# Reading a nanobody interface with a PqqD family protein

The target was a bacterial PqqD family protein: MKENYIIKNNRIISRLIDGKMVILNSEGKTLYILNEIGTKIWELCDGSNRIKDIVSKLCHEYDIEKDIAKKDVLDFVNQLLQADLLFVSKDSGQE

The starting nanobody, numbered sequentially along its chain, was: QVQLQESGGGLVQAGGSLRLSCAVSGSVFRIIFMGWYRQAPGKQREFVASITSGGSTNYRDSVKGRFTISRDNAKNTVYLQMNSLKPEDTAVYYCNAIVTPGETYFLDILYWGQGTQVTVSS

In silico complex, binder last:
Amino acid sequence: MKENYIIKNNRIISRLIDGKMVILNSEGKTLYILNEIGTKIWELCDGSNRIKDIVSKLCHEYDIEKDIAKKDVLDFVNQLLQADLLFVSKDSGQE
Amino acid sequence: QVQLQESGGGLVQAGGSLRLSCAVSGSVFRIIFMGWYRQAPGKQREFVASITSGGSTNYRDSVKGRFTISRDNAKNTVYLQMNSLKPEDTAVYYCNAIVTPGETYFLDILYWGQGTQVTVSS
């Protein structure tokens, strides 16, 4: 997981509304509303970043403690992986 | 997992009253928004009432003055008090809620309940 690159599921409908990413799952039944930090993480899930890269970028931008950010990012990404909103790849990939 | 369960529906005479409840259970950090919607046979689901975490309410014009939404934050429950009921209020009533789940602070999820039937006879 930590060494894998994180990629959005391109079949997922998403739209930025008032600074928050709104995501409808593939079944069209569940709506996810990301806050500002969640939206930033979602945007970083473009196939070029691993969990550690995302954590590093958030800590740089938001001055948060690294171990706290790592746990929170991992929990968030895992939740979106379980919901099929994200994929993982061992290689850096193109969307 | 978060679940919403409506209760309090039933059959009532026109002019009567019912109180609907919607309880939110599961791994919930907080509930930001709760609402009631209804769907009559052959019609689209329509907004009825909503309440924010701060207590601000909004109502469909046709129910203003007859319906009151309230919430009990300690019980994670929203209520819809329906007075002066009319046959036109007959529908399946659904609650929804926007919830911050207990495991992450970066998202909220919109959940829907399964619905409770309200039938108003003349």
């Amino acid at each position: 997981m930590k060494e894998n690159y994180i990629i959005k599921n391109n079949r997922i409908i998403s739209r930025l509304i008032d600074g928050k990413m709104v995501i409808l799952n593939s079944e069209g039944k569940t709506l996810y509303i990301l806050n500002e930090i969640g939206t930033k993480i979602w945007e970083l899930c473009d196939g070029s970043n691993r969990i550690k890269d995302i954590v590093s970028k958030l800590c740089h931008e938001y001055d948060i403690e690294k171990d706290i950010a790592k746990k929170d990012v991992l929990d968030f990404v895992n939740q979106l992986l379980q919901a099929d909103l994200l994929f993982v790849s061992k290689d850096s990939g193109q969307e | 997992q978060v679940q919403l369960q409506e209760s309090g529906g039933g059959l009532v005479q026109a002019g009567g009253s019912l109180r609907l409840s919607c309880a939110v259970s599961g791994s919930v950090f907080r509930i930001i928004f709760m609402g009631w919607y209804r769907q009559a046979p052959g019609k689209q689901r329509e907004f009825v009432a909503s309440i924010t975490s701060g207590g601000s309410t909004n109502y469909r014009d046709s129910v203003k003055g007859r319906f009151t939404i309230s919430r009990d934050n300690a019980k994670n429950t929203v209520y819809l008090q329906m007075n002066s009921l009319k046959p036109e209020d007959t529908a399946v009533y659904y609650c929804n809620a926007i919830v911050t789940p207990g495991e992450t602070y970066f998202l909220d999820i919109l959940y829907w309940g399964q619905g409770t039937q309200v039938t108003v006879s003349s």

All structures and outcomes described here were computed, and none has been confirmed by experiment.

## CDR3 along the target's strand and the N35 loop

The first step, D108S in the nanobody's CDR3, gave a better predicted binder and became the working design. Aspartate and serine both made a backbone-to-backbone hydrogen bond with I33, in a strand of the target. Elsewhere, binder P101 and T104 settled against target Q79 and D72, while binder I98 eased away from I33. Shedding a negative charge may have let the loop sit more comfortably.

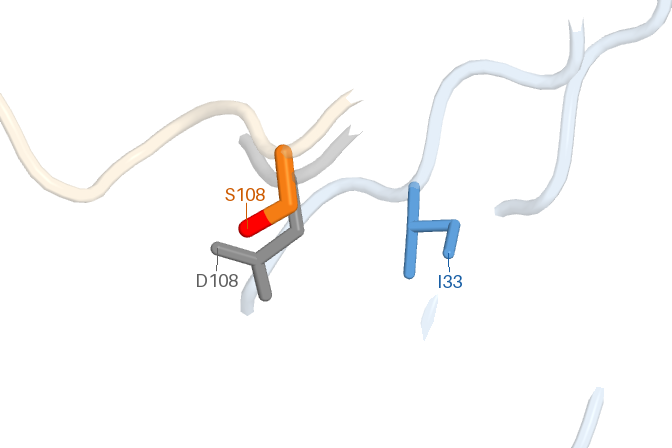
D108S beside target I33, with the old side chain in gray, the new one in orange and the target in blue. In every panel, a dashed line is a polar contact in that particular model; the text goes by what most predictions agree on, which may be fewer bonds.

Y111A, further along CDR3, left predicted binding about the same and was not kept. The tyrosine had rested against target T30, whereas alanine only grazed K29, and binder T104 lost its contact with target D72. The ring seemed to contribute little.

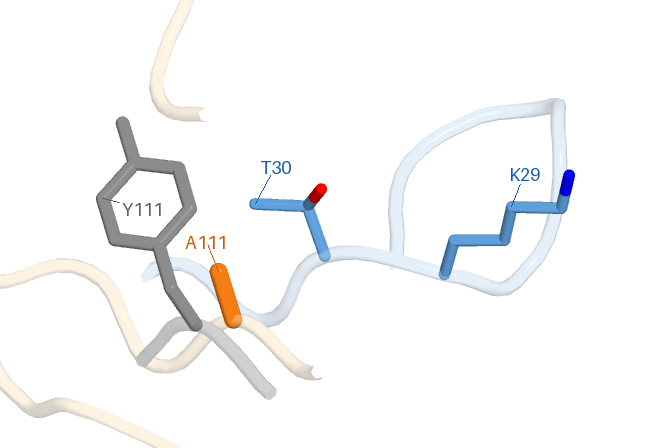
Y111A with target K29 and T30.

Next came Y105D, which made a better predicted binder and was carried forward. Tyrosine had held target N35, in the loop just past the strand, through a backbone hydrogen bond. Aspartate kept that bond and added one from its side chain. A carboxylate is a good acceptor for an asparagine's amide, which plausibly explained the gain.

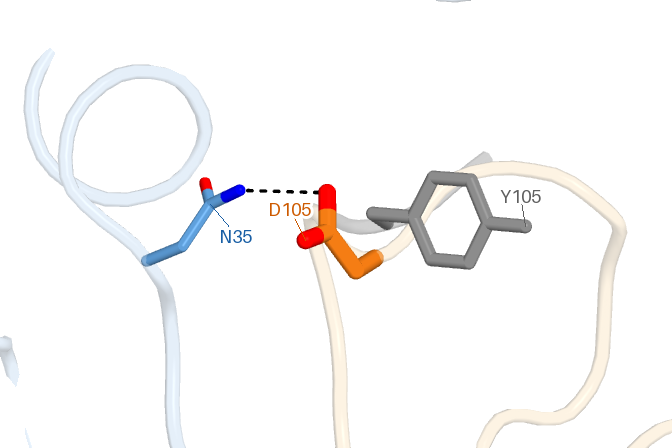
Y105D with target N35.

I32K+I98L+S108L produced neither a better nor a poorer predicted binder, so the working design stood. Binder position 32, in CDR1, made no lasting contact as either residue, and position 98 stayed at the fringe of target I33. Leucine at 108 preserved the backbone bond to I33. Binder D105 lost its side-chain bond to target N35, at no evident net cost in this combination.

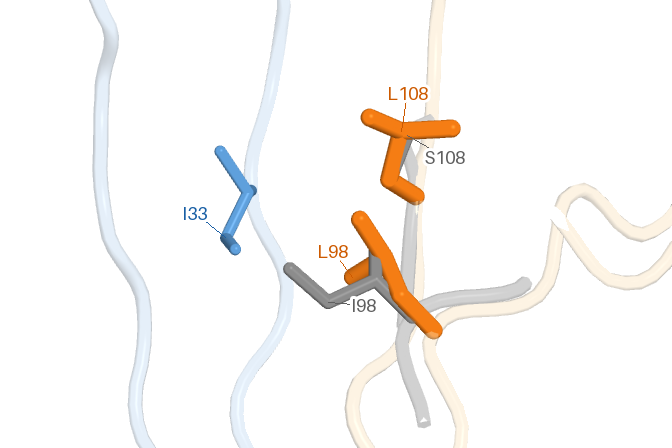
S108L and I98L around target I33.

With P101L+D105L+S108T, the nanobody became a far poorer predicted binder. Leucine at 105 could not offer target N35 a side-chain hydrogen bond, and binder L107 lost contact with target L80. These losses may have outweighed a new bond from T108 to the backbone of target I33 and contact between binder Y111 and target T30. Position 101 remained marginal to target Q79. No single substitution could be blamed from this step.

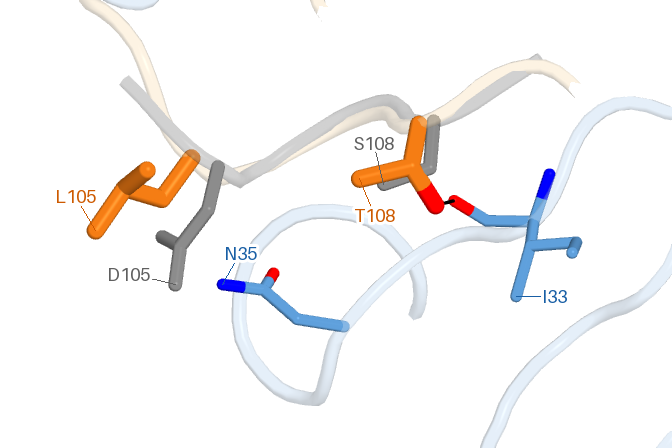
S108T and D105L with target I33 and N35.

## Between the target's strand and helices

P101L on its own yielded a better predicted binder and joined the working design. Proline and leucine both merely brushed Q79, on a target helix, so the contacts did not explain the gain. The result did suggest that the previous step's trouble lay in its other substitutions, or in the combination.

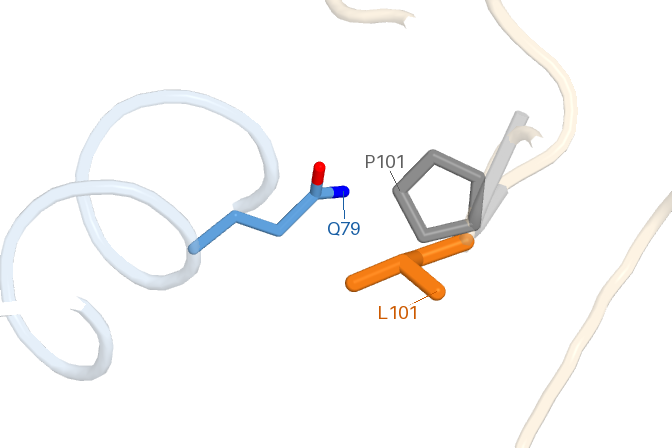
P101L near target Q79.

At the same position, L101Q made a poorer predicted binder, and leucine stayed. Glutamine had the same glancing contact with target Q79. Since leucine outranked both proline and a polar residue of similar size, a flexible hydrophobic side chain may have suited this spot, although no contact showed why.

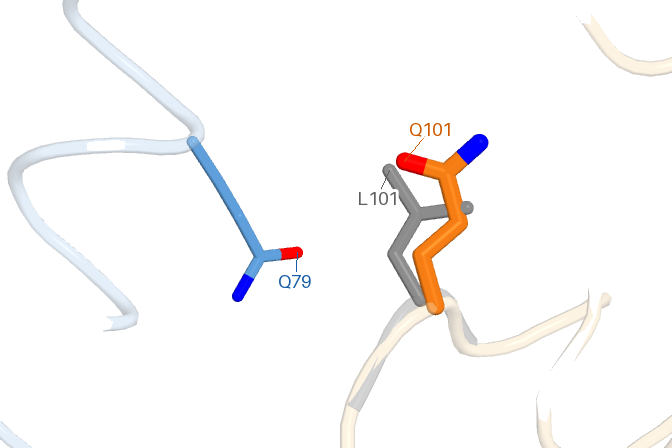
L101Q near target Q79.

F106D+L107K+L110I resulted in a far poorer predicted binder, one that could not be placed reliably on the target. In the working design, F106 nestled among the target's helical residues I37, I41, D72 and F76. Binder L107 spanned target Y32 and L34 on the strand and F76, Q79 and L80 on a helix, while binder L110 paired with target L31. Burying charges in such largely hydrophobic surroundings is costly and was the likely problem, though the substitutions were not tested separately.

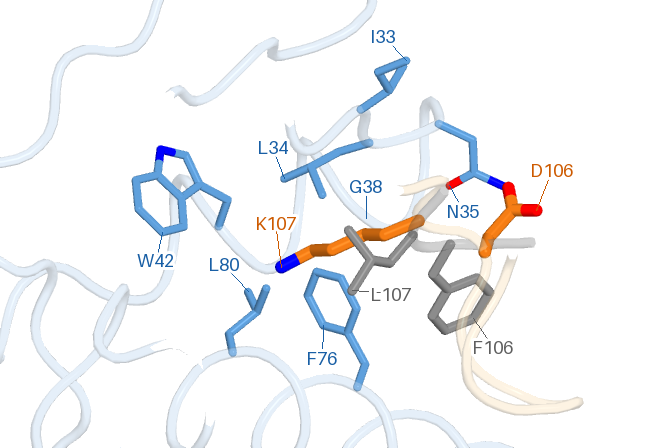
F106D and L107K laid onto the earlier design's pose, with target I33, L34, N35, G38, W42, F76 and L80.

L107M gave a poorer predicted binder. Methionine reached the same target residues as leucine, and binder F106 gained contact with target G38, so no missing contact accounted for the drop. Perhaps branched leucine fitted the space more snugly than a longer, more flexible chain.

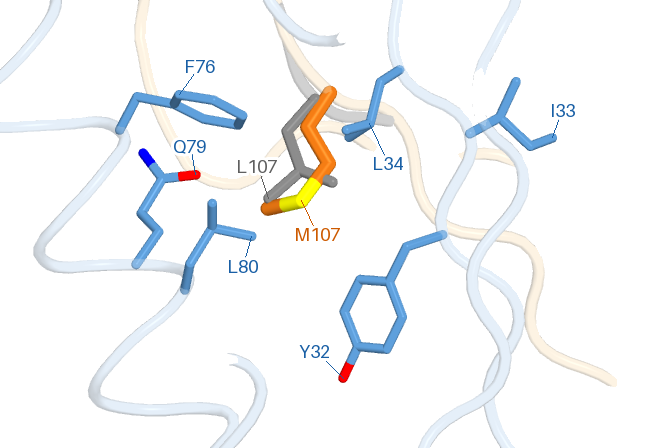
L107M among target Y32, I33, L34, F76, Q79 and L80.

The step to F106Y+L107Y+S108F led to a far poorer predicted binder. Y106 retained the phenylalanine's contacts and added target G38, and F108 kept the backbone bond to target I33. However, Y107 no longer reached target L80, and binder D105 lost its side-chain bond to target N35. A bulky ring fitting badly at 107 would agree with a preference for leucine there, but the other substitutions may have contributed.

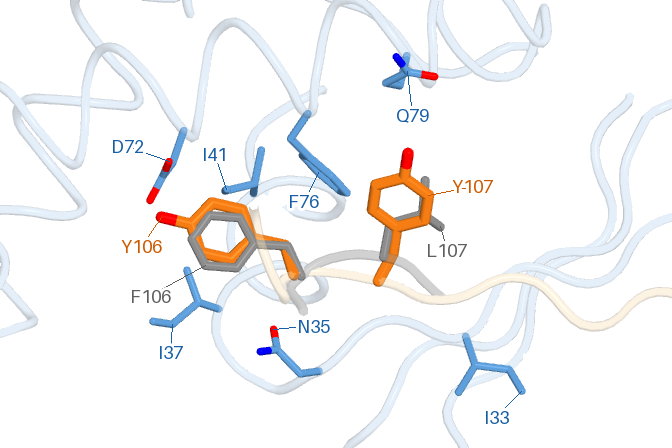
F106Y and L107Y with target I33, N35, I37, I41, D72, F76 and Q79.

## The flanks of the hydrophobic patch

After D105P, the nanobody was a poorer predicted binder. The backbone bond to target N35 survived and binder F106 picked up target G38, but the side-chain bond to N35 disappeared. This supported a role for the aspartate's carboxylate, although proline's rigidity could also have mattered.

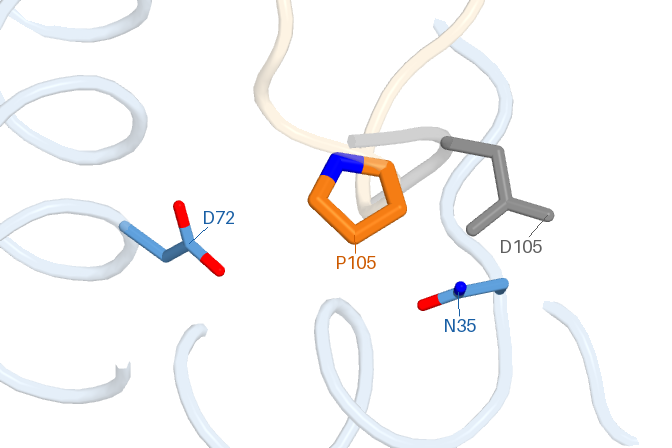
D105P with target N35 and D72.

T104K+F106Y+Y111S ranked as a poorer predicted binder. K104 replaced a simple contact with a salt bridge to target D72, and Y106 hydrogen-bonded to the same aspartate while losing target I41. S111 gave up the tyrosine's contact with target T30, and binder L101 leaned more firmly on target Q79. New polar interactions must compete with water, and these may not have repaid the lost packing.

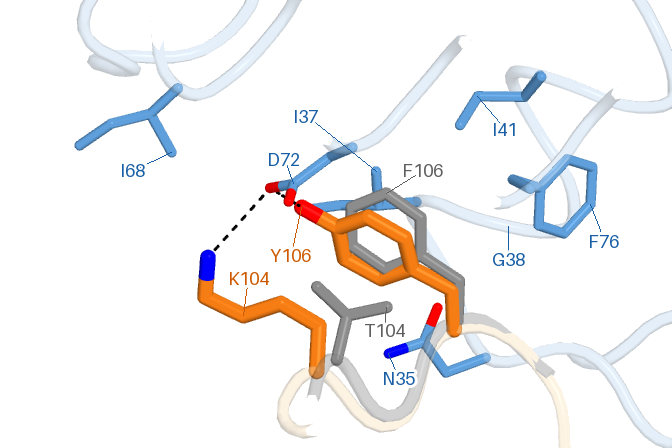
F106Y and T104K with target N35, I37, G38, I41, I68, D72 and F76.

I109Y turned the working design into a far poorer predicted binder and was discarded. Like isoleucine, tyrosine lay against target Y32, and it added a hydrogen bond to Q79. Binder I98, F106 and S108 gained interactions too, so the contacts did not explain the large drop. One possibility was that the site accommodated a compact aliphatic side chain more easily than a long ring with a polar tip.

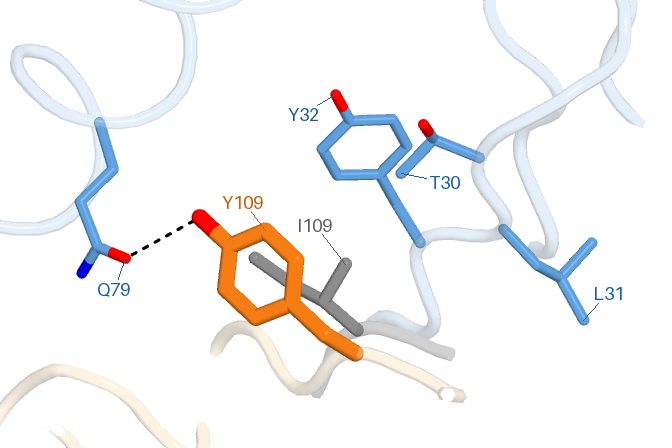
I109Y with target T30, L31, Y32 and Q79.

G102S+D105L+S108L came out as a poorer predicted binder. Where glycine had only skimmed target Q79, serine hydrogen-bonded to D75 and Q79, and binder T104 also bonded to D75. L108 maintained the backbone pairing with target I33, but L105 forfeited the side-chain bond to target N35. That loss was a plausible contributor, and the added bonds to the helix did not rescue the variant.

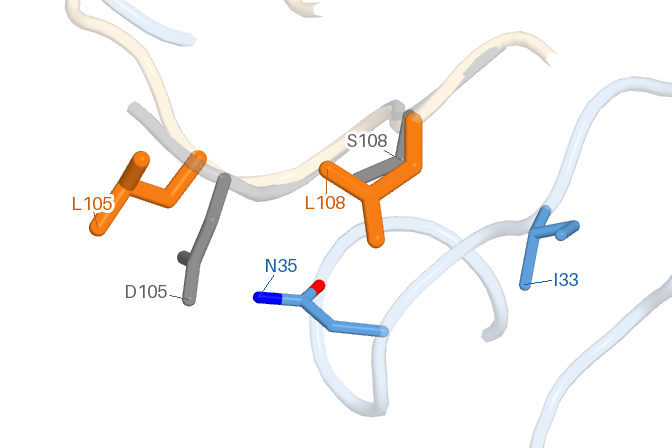
S108L and D105L with target I33 and N35.

## Around target I33 and the helical pocket

I98L+F106Y+S108T made a better predicted binder, and all three substitutions entered the working design. L98 came just within reach of target I33, where isoleucine had made no consistent contact. Y106 occupied the same pocket as phenylalanine, among target I37, I41, D72 and F76. T108 kept the backbone pairing with I33 and added a bond from its hydroxyl to that residue's backbone. This bond was an appealing explanation, but no variant isolated it, and both S108T and F106Y had appeared in poorer combinations.

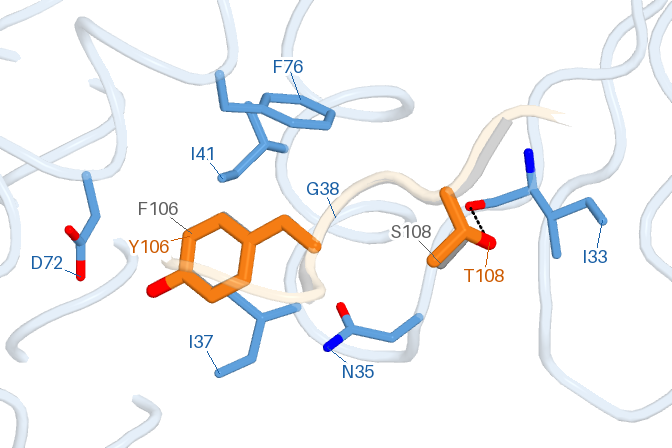
F106Y and S108T with target I33, N35, I37, G38, I41, D72 and F76.

Y106M+L107F+L110M was a far poorer predicted binder. M106 lost target I41 and F76, M110 lost its packing against target L31, and binder T104 parted from target D72. F107 retained the leucine's partners. Because the backbone bonds at 106 and 110 persisted, poorer side-chain packing was the likelier cause.

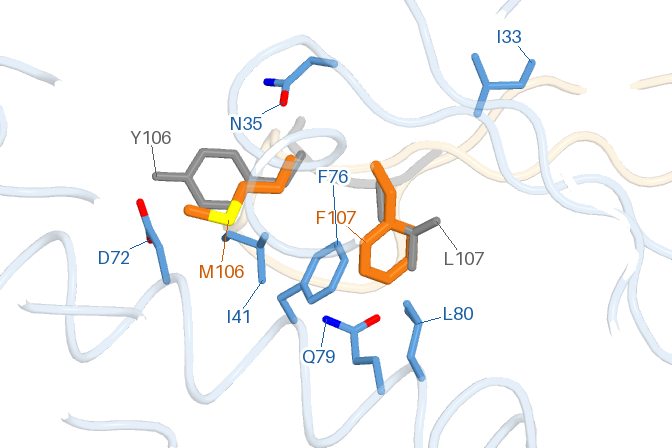
Y106M and L107F with target I33, N35, I41, D72, F76, Q79 and L80.

Y106L gave a comparable predicted binder, and tyrosine was retained. Leucine held the backbone bond to target N35 and still met I37, D72 and F76, though not I41. Binder T104 lost its contact with D72, and binder D105 its side-chain bond to N35. An aromatic ring therefore seemed dispensable at 106, provided a hydrophobic side chain filled enough of the pocket.

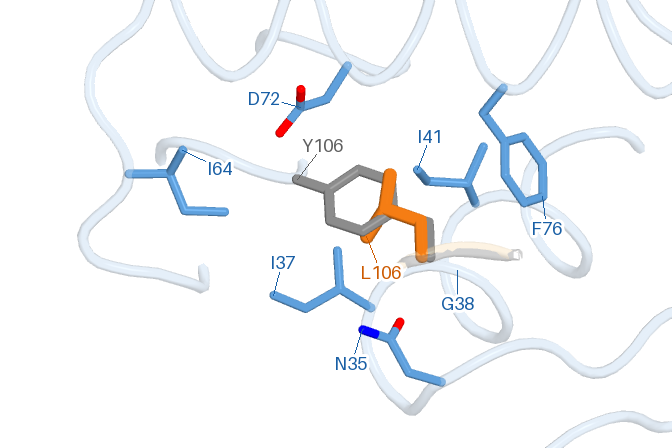
Y106L with target N35, I37, G38, I41, I64, D72 and F76.

L98Y, near the start of CDR3, produced a poorer predicted binder. Tyrosine pressed against target I33, which leucine had only grazed. The closer contact did not explain the decline, though the ring's bulk may have disturbed the base of the loop.

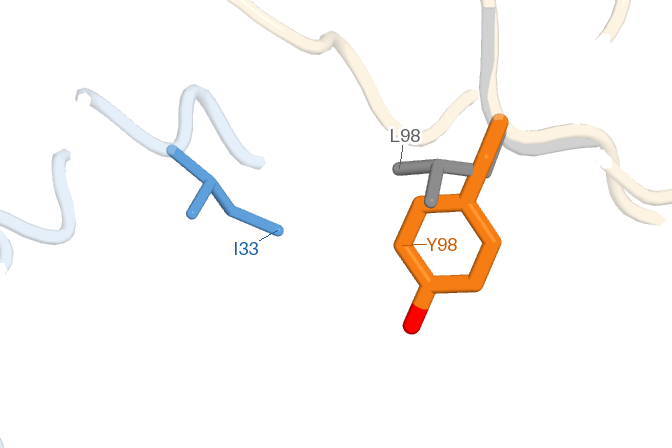
L98Y beside target I33.

With D105P+Y106F+T108L, the result was a far poorer predicted binder. F106 kept the pocket contacts and added target G38, and the backbone bonds at all three positions remained. Proline and leucine, however, removed the side-chain hydrogen bonds to target N35 and I33. D105P had already been unfavorable alone, and losing the threonine's hydroxyl as well may have deepened the effect.

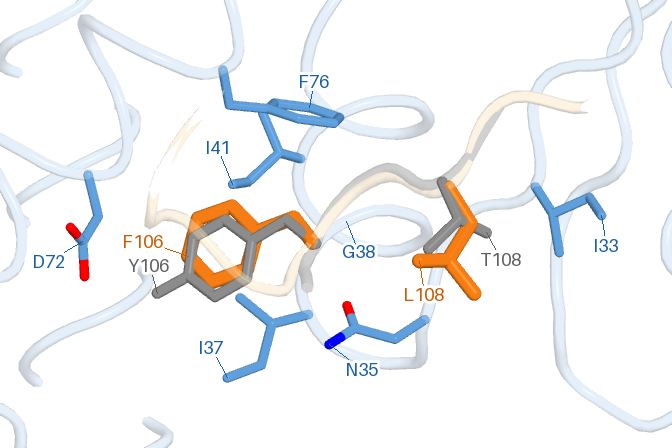
Y106F and T108L with target I33, N35, I37, G38, I41, D72 and F76.

## The whole interface

The best design overall differed from the start by I98L+P101L+Y105D+F106Y+D108T and was a far better predicted binder, with a confidently modelled interface.

Its sequence was: QVQLQESGGGLVQAGGSLRLSCAVSGSVFRIIFMGWYRQAPGKQREFVASITSGGSTNYRDSVKGRFTISRDNAKNTVYLQMNSLKPEDTAVYYCNALVTLGETDYLTILYWGQGTQVTVSS

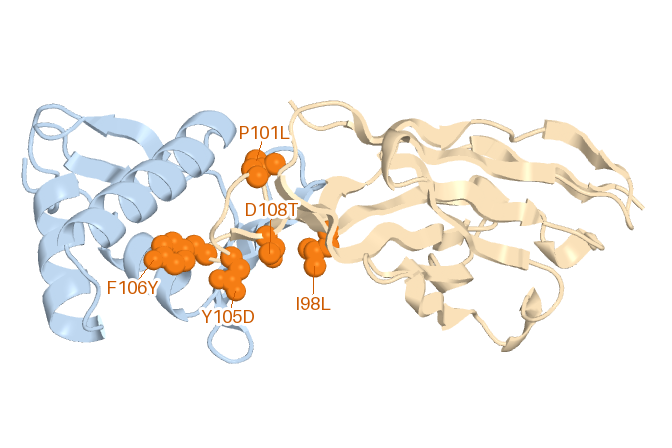
The final complex, with the target in pale blue, the binder in pale orange and the side chains that differ from the start as orange spheres.

CDR3 carried this interface. The backbones of binder residues 106, 108 and 110 paired with target N35, I33 and L31, respectively. At the edges, binder E103 formed a salt bridge with target K71, T104 met target D72, and the apparently dispensable ring of Y111 lay on target T30.

On that frame, the predictions favored a hydrophobic core in the binder: tyrosine or leucine at 106, where phenylalanine also fitted the helical pocket, leucine at 107 between strand and helix, and isoleucine at 109 against target Y32. Leucine at 110 covered target L31, though it was never varied alone. Beside this core they favored short polar side chains, namely aspartate at 105 for target N35 and serine or threonine at 108 along the strand. Leucine was preferred at 101, for reasons the contacts did not reveal.

The predictions argued against charges at 106 and 107, which were tested together, and against methionine at 107, proline at 105, aspartate at 108 and tyrosine at 98 or 109. Aromatic rings at 107 appeared only in far poorer predicted binders, and the variants that added polar bonds to target D72, D75 or Q79 all ranked lower. This target appeared to reward intact backbone pairing and well-fitted side chains more than extra contacts.